# Mutating a minibinder against a Pseudomonas DUF3892 protein

Target, a DUF3892 domain-containing protein from the Pseudomonas syringae group: MADYQITCITLSGSKSHDRITQVGNASVPWSLSTAEAVKRIDAKTDTFYVMDAYGRRANVGVVRPAQGLPYLRTFADSVWTDNLLSLGSC

Starting minibinder, 92 residues: QQQQREQELKEKFMYIVKSPELRANPEAQERKFAEFLEEAAEAGLLLELARHFMPDEAERNPNASPEQLRAILESARENIEDFLEIAARRRA

Predicted structure:
């Protein structure tokens, strides 16, 4: 099972979690669409995370809204956080 | 007072979702969660709790009915169970 740090995102419009279309890491490098990242998380083959400003890990999970497509968001201490939106563009 | 009740309800939500006994007994967990929803509705805090646990959904539905807010919180329970599994696989 692979564990990847996300360091960048691509947005399709406004700065919102449901507008993130790509996640990646410019240093490695790698990039995945949101749909592919969701697929890998659901298949339990990969995990993804973002490091916060204090060096703490925020894991990436899948939000499944009542309407609309699944999207990615970080969580820490069992609550959602905004760490993905703080990242720069891929 | 309202902030304290809100915090108590946030903690109750997490207890219900994280409790190993309730996770092993879905019917008991659902009954406890129904109690949580009733307490949150009685306290007038459904929106505040939805904003906490599912902020994107609450933001996209600013005029959500109590029924919609309950549905949002039910989805939060399921999503957070998935997050707990991810966290258990990767120690933070």
């Amino acid at each position: 099972m692979a564990d990847y740090q996300i360091t960048c995102i691509t947005l399709s419009g406004s700065k919102s979690h449901d507008r993130i279309t790509q996640v990646g890491n410019a240093s490695v490098p790698w990039s995945l669409s949101t749909a592919e990242a969701v697929k890998r998380i659901d298949a339990k083959t990969d995990t993804f995370y973002v490091m916060d400003a204090y060096g703490r890990r925020a894991n990436v999970g899948v939000v499944r809204p009542a309407q609309g497509l699944p999207y990615l968001r970080t969580f820490a201490d069992s609550v959602w956080t905004d760490n993905l939106l703080s990242l720069g563009s891929c | 007072q309202q902030q304290q009740r809100e915090q108590e309800l946030k903690e109750k939500f997490m207890y219900i979702v994280k409790s190993p006994e309730l996770r092993a007994n879905p019917e008991a967990q659902e009954r406890k969660f129904a109690e949580f929803l009733e307490e949150a509705a009685e306290a007038g805090l459904l929106l505040e709790l939805a904003r906490h646990f599912m902020p994107d959904e609450a933001e996209r539905n600013p005029n959500a009915s109590p029924e919609q807010l309950r549905a949002i919180l039910e989805s939060a329970r399921e999503n957070i169970e998935d997050f707990l599994e991810i966290a258990a696989r990767r120690r933070a």

The target site spans strands bearing Asn59, Tyr71, Arg73 and Phe75, loops bearing Lys44, Arg64 to Ala66 and Ser78 to Trp80, and a helix bearing His17 and Asp18. The binder meets it mainly with helices 4 to 6. All structures and outcomes here are computed, so every effect on binding is a prediction. Each variant is made from the best design so far, called the parent.

1. Once Glu57Ile, Leu84Met and Arg89Glu are introduced, the predicted interaction weakens. In the parent, Arg89 on helix 6 rests against target Met1 and Lys44, Glu57 on helix 5 grazes target Pro65, Ala66 and Tyr71, and Leu84 makes no lasting contact. The variant has no reliable bound model, and the mutations' effects cannot be separated.

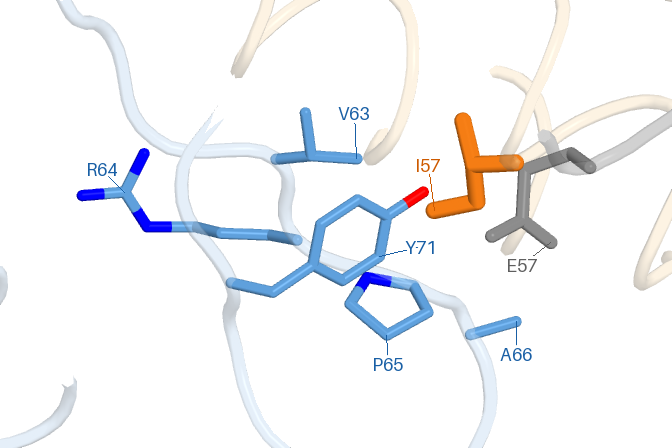
Glu57Ile near target Pro65, Ala66 and Tyr71, with the old side chain gray, the new one orange and target residues blue. Each close-up shows one of several predicted models, with close polar atoms joined by dashes; some don't hold up in repeat predictions, and the text doesn't count them.

2. The binder carrying Pro55Ile is predicted to underperform the parent. Pro55, on helix 5, lies against target Arg73 and Trp80, whereas the isoleucine variant cannot be placed with confidence. Proline's compact ring and constrained backbone may suit this spot better than a branched side chain.

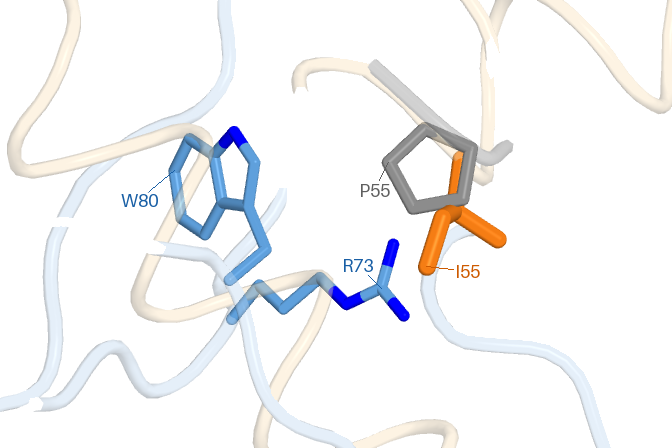
Pro55Ile, overlaid on the parent's pose, beside target Arg73 and Trp80.

3. With Pro55Ile, Leu84Lys and Arg90Lys, modeled binding comes out weaker than the parent's. Arg90, late in helix 6, contacts target Thr47 and Arg57 and forms a salt bridge with target Asp3. The variant's pose is uncertain. Since Pro55Ile is unfavorable alone, the result says little about either lysine.

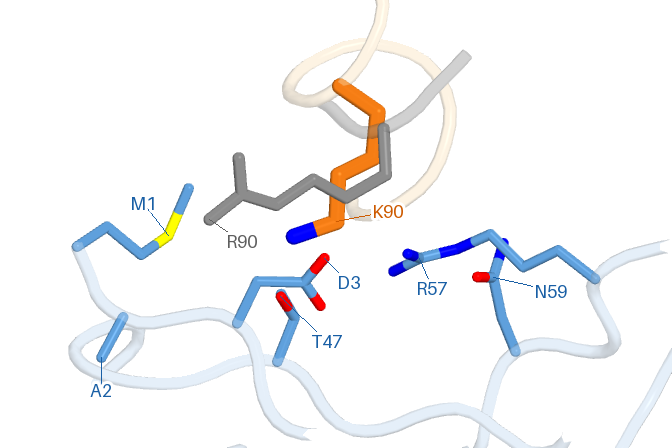
Arg90Lys, overlaid on the parent's pose, near target Asp3, Thr47 and Arg57.

4. Carrying Ile86Asn, the binder is greatly improved in predicted binding and becomes the parent. Ile86, on helix 6, sits against target Asn59 and Phe75; asparagine instead hydrogen-bonds to target Lys44. The gain comes despite losing Glu85's salt bridge to that lysine, Phe83's contact with target Trp80 and Arg89's with target Met1. An amide probably suits this polar edge of the site better than a hydrocarbon.

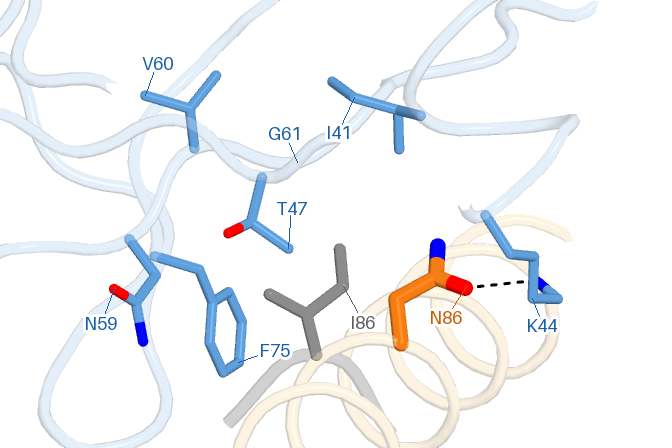
Ile86Asn among target Lys44, Asn59 and Phe75.

5. Once Asn61Ala and Ile80Val are introduced, the computed interaction weakens sharply. Asn61 occupies a binder loop with no persistent target contact, while Ile80 on helix 6 nestles against target Phe75 and Trp80. Valine may be too short to cover both aromatic side chains, but no dependable pose emerges and the loop mutation could also contribute.

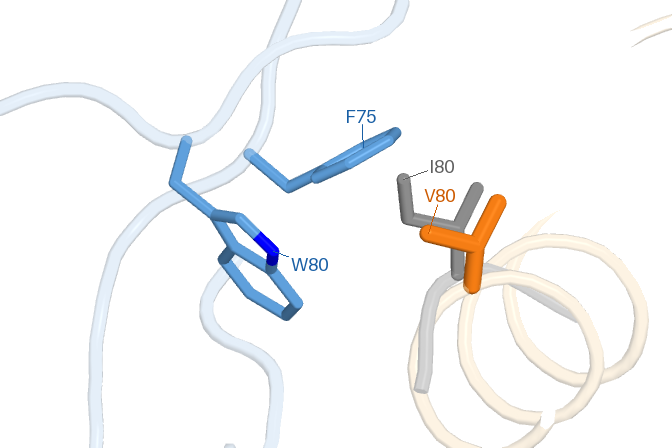
Ile80Val beside target Phe75 and Trp80.

6. The variant with His52Asn and Arg89Ala is predicted to outperform the parent, and both mutations are kept. On helix 4, His52 leans on target Val79, whereas asparagine only brushes target Ser78 and Val79. Ala89 retains arginine's contact with target Lys44. Removing a positive charge beside that lysine may help, though neither mutation is tested alone.

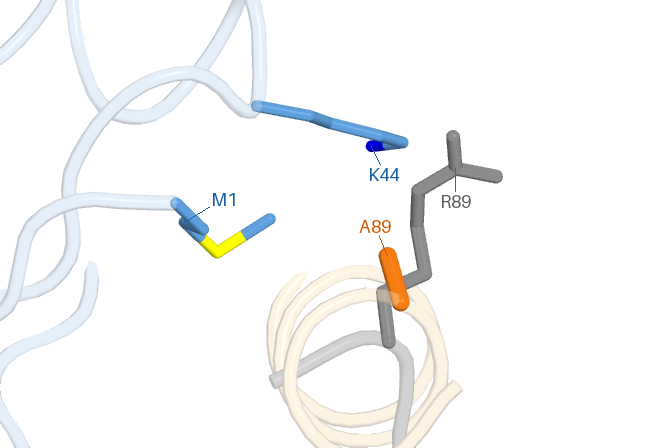
Arg89Ala near target Met1 and Lys44.

7. With Glu57Ile alone, predicted binding is much weaker than the parent's. Here Glu57 contacts target Pro65 and hydrogen-bonds to the backbone of target Ala66. An isoleucine side chain cannot make that bond, which may explain why the variant finds no convincing pose.

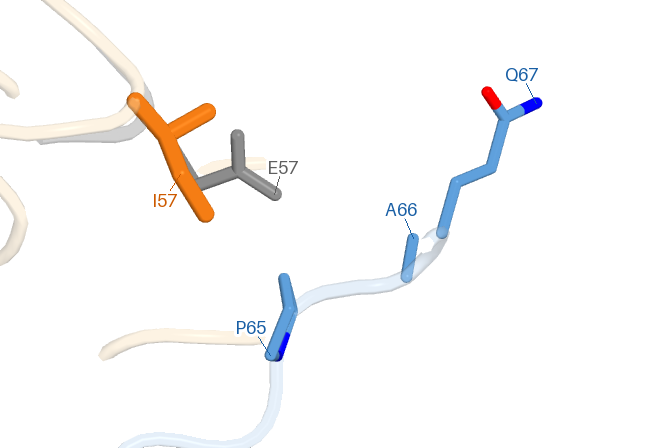
Glu57Ile beside target Pro65, Ala66 and Gln67.

8. Carrying Asp56Glu and Ser75Asn, the binder is strongly impaired in modeled binding. On helix 5, Glu56 keeps aspartate's hydrogen bond to target Tyr71 and salt bridge to target Arg73, adding a bond to target His17. On helix 6, Asn75 bonds to the backbone of target Arg64, which serine only grazes. However, Pro55 loses contact with target Trp80, suggesting that the extra bonds come at a cost in fit.

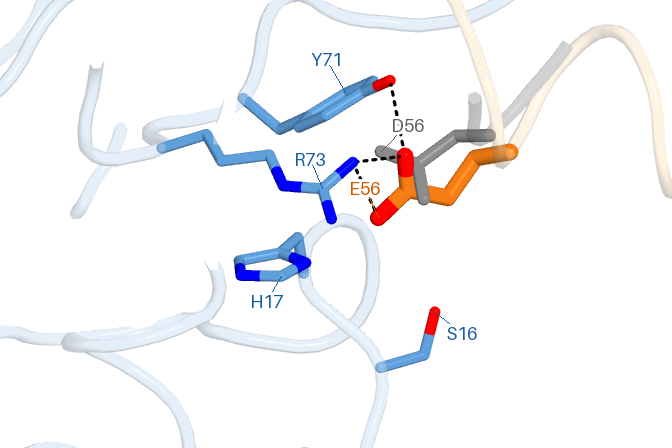
Asp56Glu among target His17, Tyr71 and Arg73.

9. Once Asp56Glu and Asp82Glu are introduced, the predicted interaction weakens greatly. Glu56 keeps the salt bridge but hydrogen-bonds to target His17 in place of target Tyr71, and binder position 82 loses its faint contact with target Arg64. Pro55 again parts from target Trp80. The recurrence suggests that the longer acid displaces helix 5.

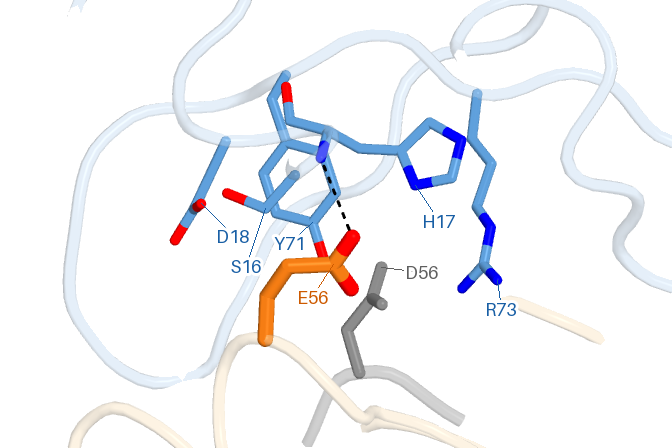
Asp56Glu with target His17, Asp18, Tyr71 and Arg73.

10. The binder bearing Asn52Gln and Asp56Ser is expected to bind far less well than the parent. Its placement is uncertain. Serine cannot replace the charge pairing between Asp56 and target Arg73, a likelier cause than the change at Asn52, which makes only glancing contact.

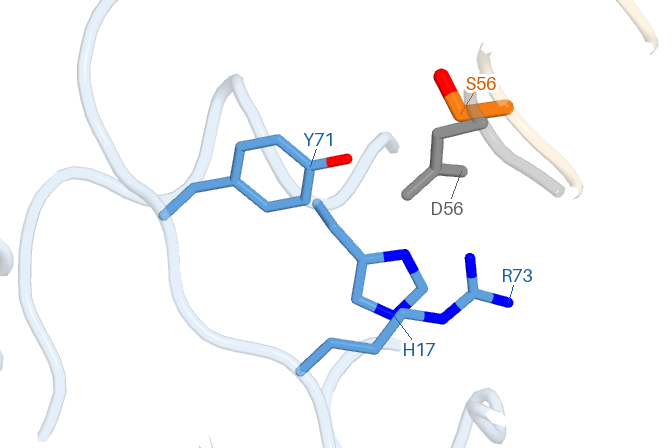
Asp56Ser, overlaid on the parent's pose, near target His17, Tyr71 and Arg73.

11. With Ile80Val and Asn86Ile, computed binding comes out far weaker. The pair shortens the side chain facing target Phe75 and Trp80 and removes the amide that bonds to target Lys44. No reliable complex results, and undoing the gain of variant 4 could be explanation enough.

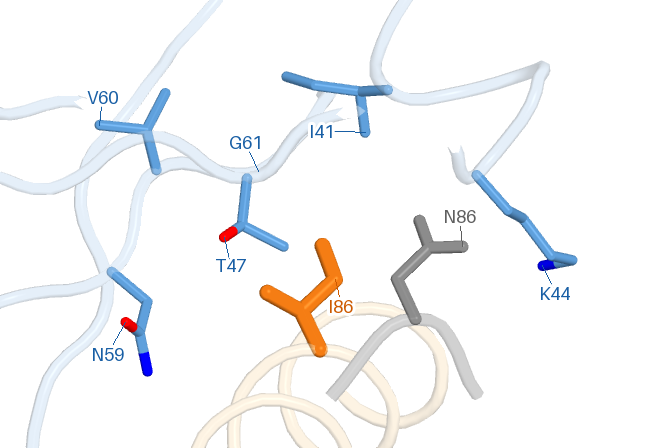
Asn86Ile near target Ile41, Lys44 and Asn59.

12. Carrying Arg90Gln, the binder is impaired in predicted binding. Glutamine keeps the contacts with target Met1 and Thr47, adds hydrogen bonds to target Asp3 and Thr47, and removes a positive charge near target Arg57. These changes look favorable, so the contacts do not explain the loss.

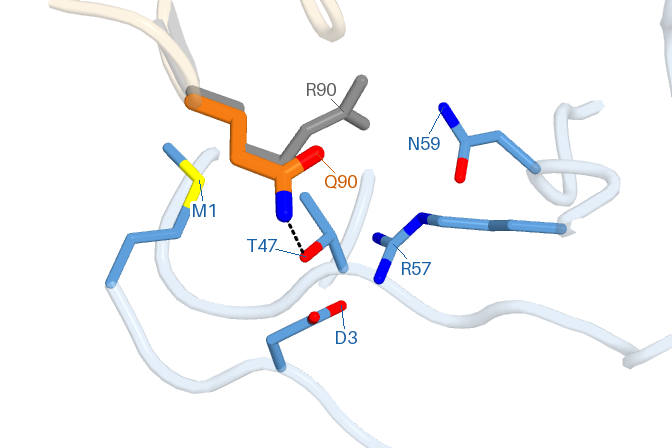
Arg90Gln among target Met1, Asp3, Thr47 and Arg57.

13. Once Gln29Tyr, Ser75Leu and Ala87Glu are introduced, the modeled interaction strengthens greatly, and all three pass into the parent. Where Ser75 skims target Arg64, leucine settles against target Pro65 and Ala66, a suitably nonpolar patch. Farther along helix 6, Glu87 touches and hydrogen-bonds to target Asn59, whereas alanine has no regular partner. Position 29, on binder helix 3, makes no consistent contact before or after. The helix 6 mutations are thus the likelier contributors, in unknown shares.

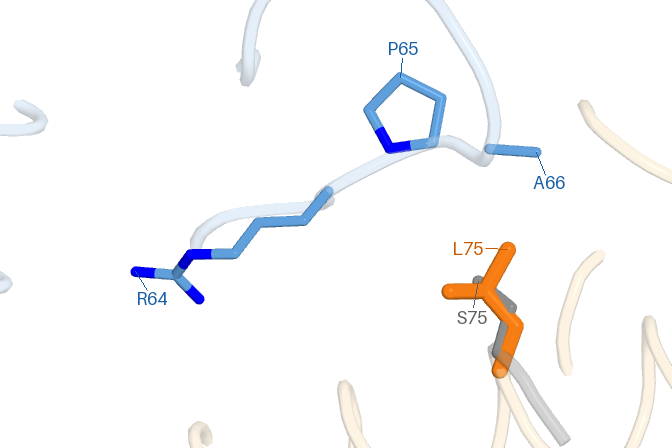
Ser75Leu beside target Arg64, Pro65 and Ala66.

14. The variant carrying Phe53Ala, Glu57Leu and Arg90Met falls far below the parent in predicted binding. Phe53 makes a backbone hydrogen bond to target Trp80, which alanine scarcely reaches. Leu57 loses glutamate's contact with target Ala66, while Met90 still meets target Met1 and Thr47. Packing also disappears between Pro55 and target Trp80 and between Glu87 and target Asn59, suggesting a broad loosening.

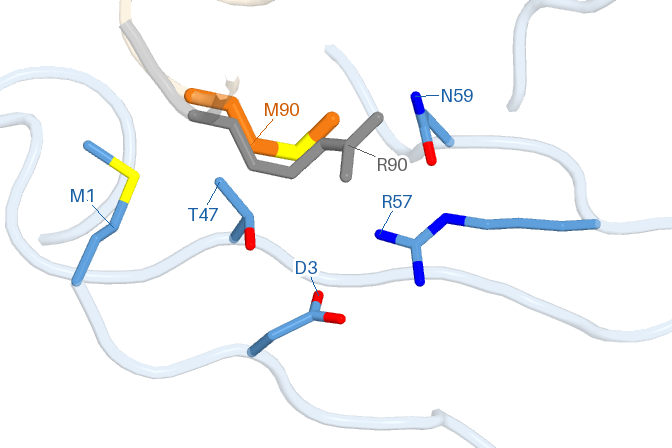
Arg90Met near target Met1, Thr47 and Arg57.

15. With Asp56His, Asn79Tyr and Ala89Leu, expected binding is much weaker than the parent's. Histidine removes the acid paired with target Arg73, tyrosine replaces a helix 6 amide bonded to the backbone of target Arg64, and leucine adds bulk near target Met1 and Lys44. Without a trustworthy pose, any of these could be responsible.

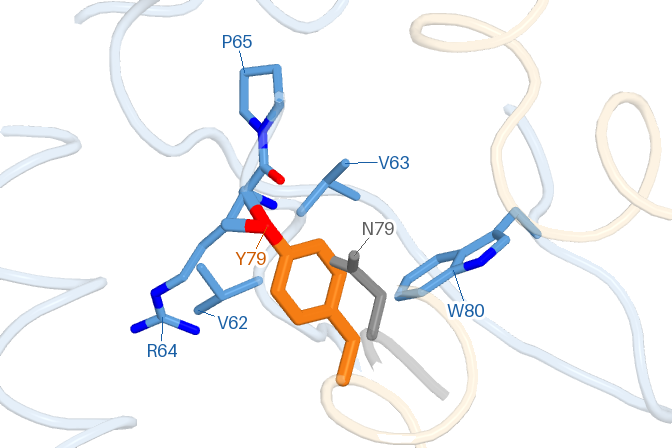
Asn79Tyr near target Arg64, Pro65 and Trp80.

16. Carrying Asn52Phe and Leu75Ser, the binder is severely impaired in computed binding. Phe52 gains firmer contact with target Val79, but Ser75 gives up target Pro65 and Ala66, and Pro55 leaves target Trp80. This fits a useful role for Leu75, although the bulky phenylalanine may also interfere.

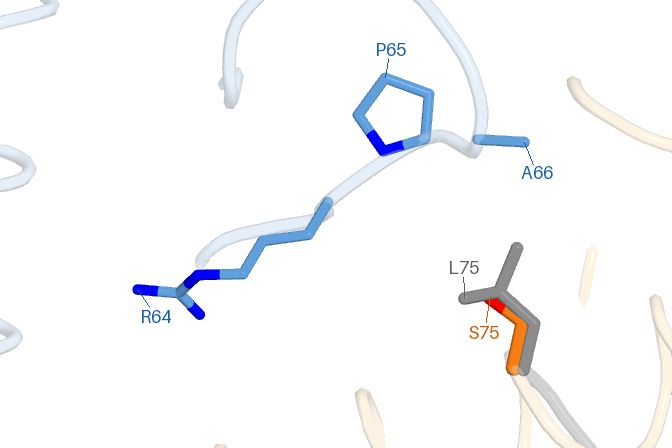
Leu75Ser beside target Arg64, Pro65 and Ala66.

17. Once Ile80Val and Glu87Arg are introduced, the predicted interaction weakens markedly. Val80 reaches target Phe75 but no longer target Trp80. Arg87 keeps the hydrogen bond to target Asn59 without the packing, and Ala89 gains contact with target Lys44. All three variants containing Val80 fare badly, which implicates it without isolating it.

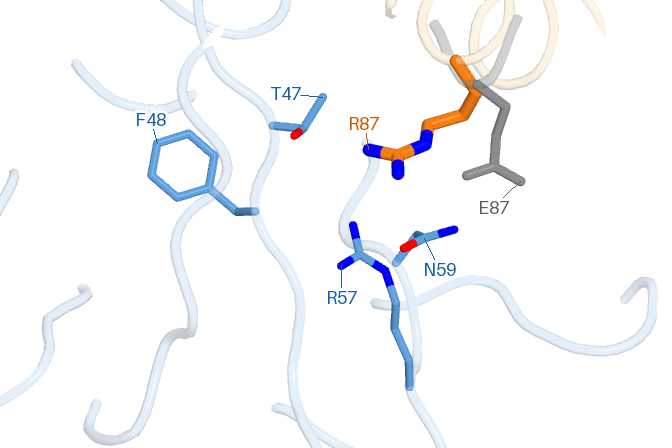
Glu87Arg near target Thr47, Arg57 and Asn59.

18. The binder with Asn52Tyr and Pro55Glu is predicted to underperform the parent by a wide margin. Tyrosine adds bulk beside target Ser78 and Val79, and glutamate puts a charge where proline rests on target Trp80. Either could disturb the fit against this loop, but the bound arrangement is unresolved.

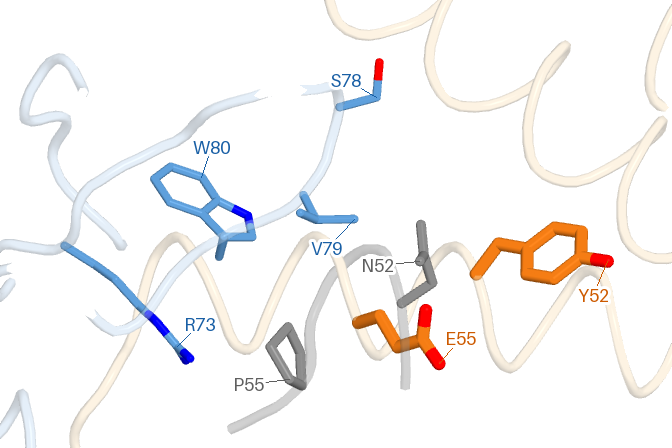
Pro55Glu and Asn52Tyr, overlaid on the parent's pose, with target Arg73, Ser78, Val79 and Trp80.

19. With Arg60Val and Glu87Gly, modeled binding comes out far weaker. Arg60's salt bridge from helix 5 to target Asp18 and Glu87's bond to target Asn59 both vanish without replacement. Asp56 also loses its packing against target Tyr71, and Leu75 against target Pro65. Glycine may additionally destabilize helix 6.

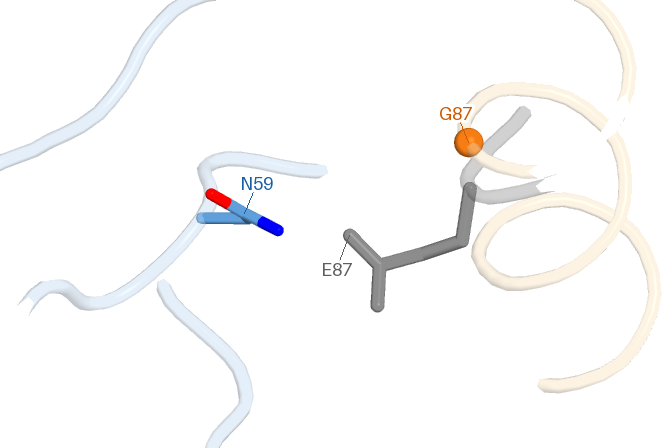
Glu87Gly beside target Asn59.

The best design is variant 13, predicted to bind far better than the starting minibinder, with a confidently modeled interface. It carries Gln29Tyr, His52Asn, Ser75Leu, Ile86Asn, Ala87Glu and Arg89Ala.

Final sequence: QQQQREQELKEKFMYIVKSPELRANPEAYERKFAEFLEEAAEAGLLLELARNFMPDEAERNPNASPEQLRAILELARENIEDFLENEAARRA

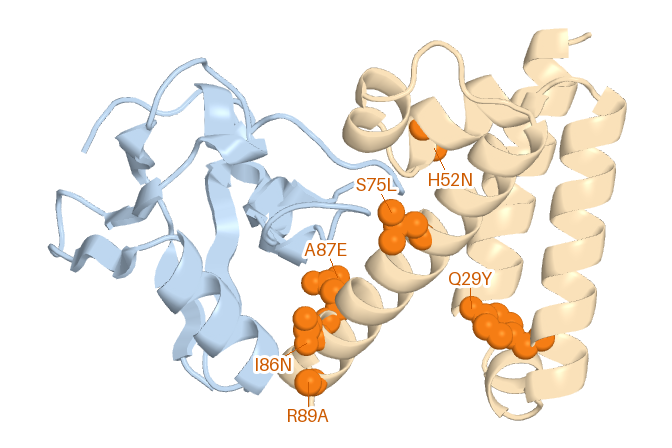
The final complex, with the target pale blue, the binder pale orange and side chains that differ from the start as orange spheres.

Along binder helix 6, the predictions favor a mix of nonpolar packing and polar bonds. The clearest single gain is an asparagine at 86, facing target Lys44. Evidence from combined mutations supports leucine at 75 against target Pro65 and Ala66, isoleucine at 80 across target Phe75 and Trp80, glutamate at 87 by target Asn59, and a small neutral residue at 89. In the final model, Phe83 also covers target Asn59 to Gly61 and Phe75, while Asn79 and Asp82 engage target Arg64.

Around helices 4 and 5, single mutations support keeping Pro55 and Glu57. Less directly, the predictions favor a modest amide at 52, Phe53 beside target Trp80, a short acid at 56 for target Tyr71 and Arg73, and Arg60 opposite target Asp18. They argue against aromatic bulk at 52, lengthening or neutralizing Asp56, hydrophobic residues at 57, shortening Ile80 and replacing Arg90. Extra hydrogen bonds alone do not ensure better predicted binding, and losing the contact between Pro55 and target Trp80 repeatedly accompanies a large decline.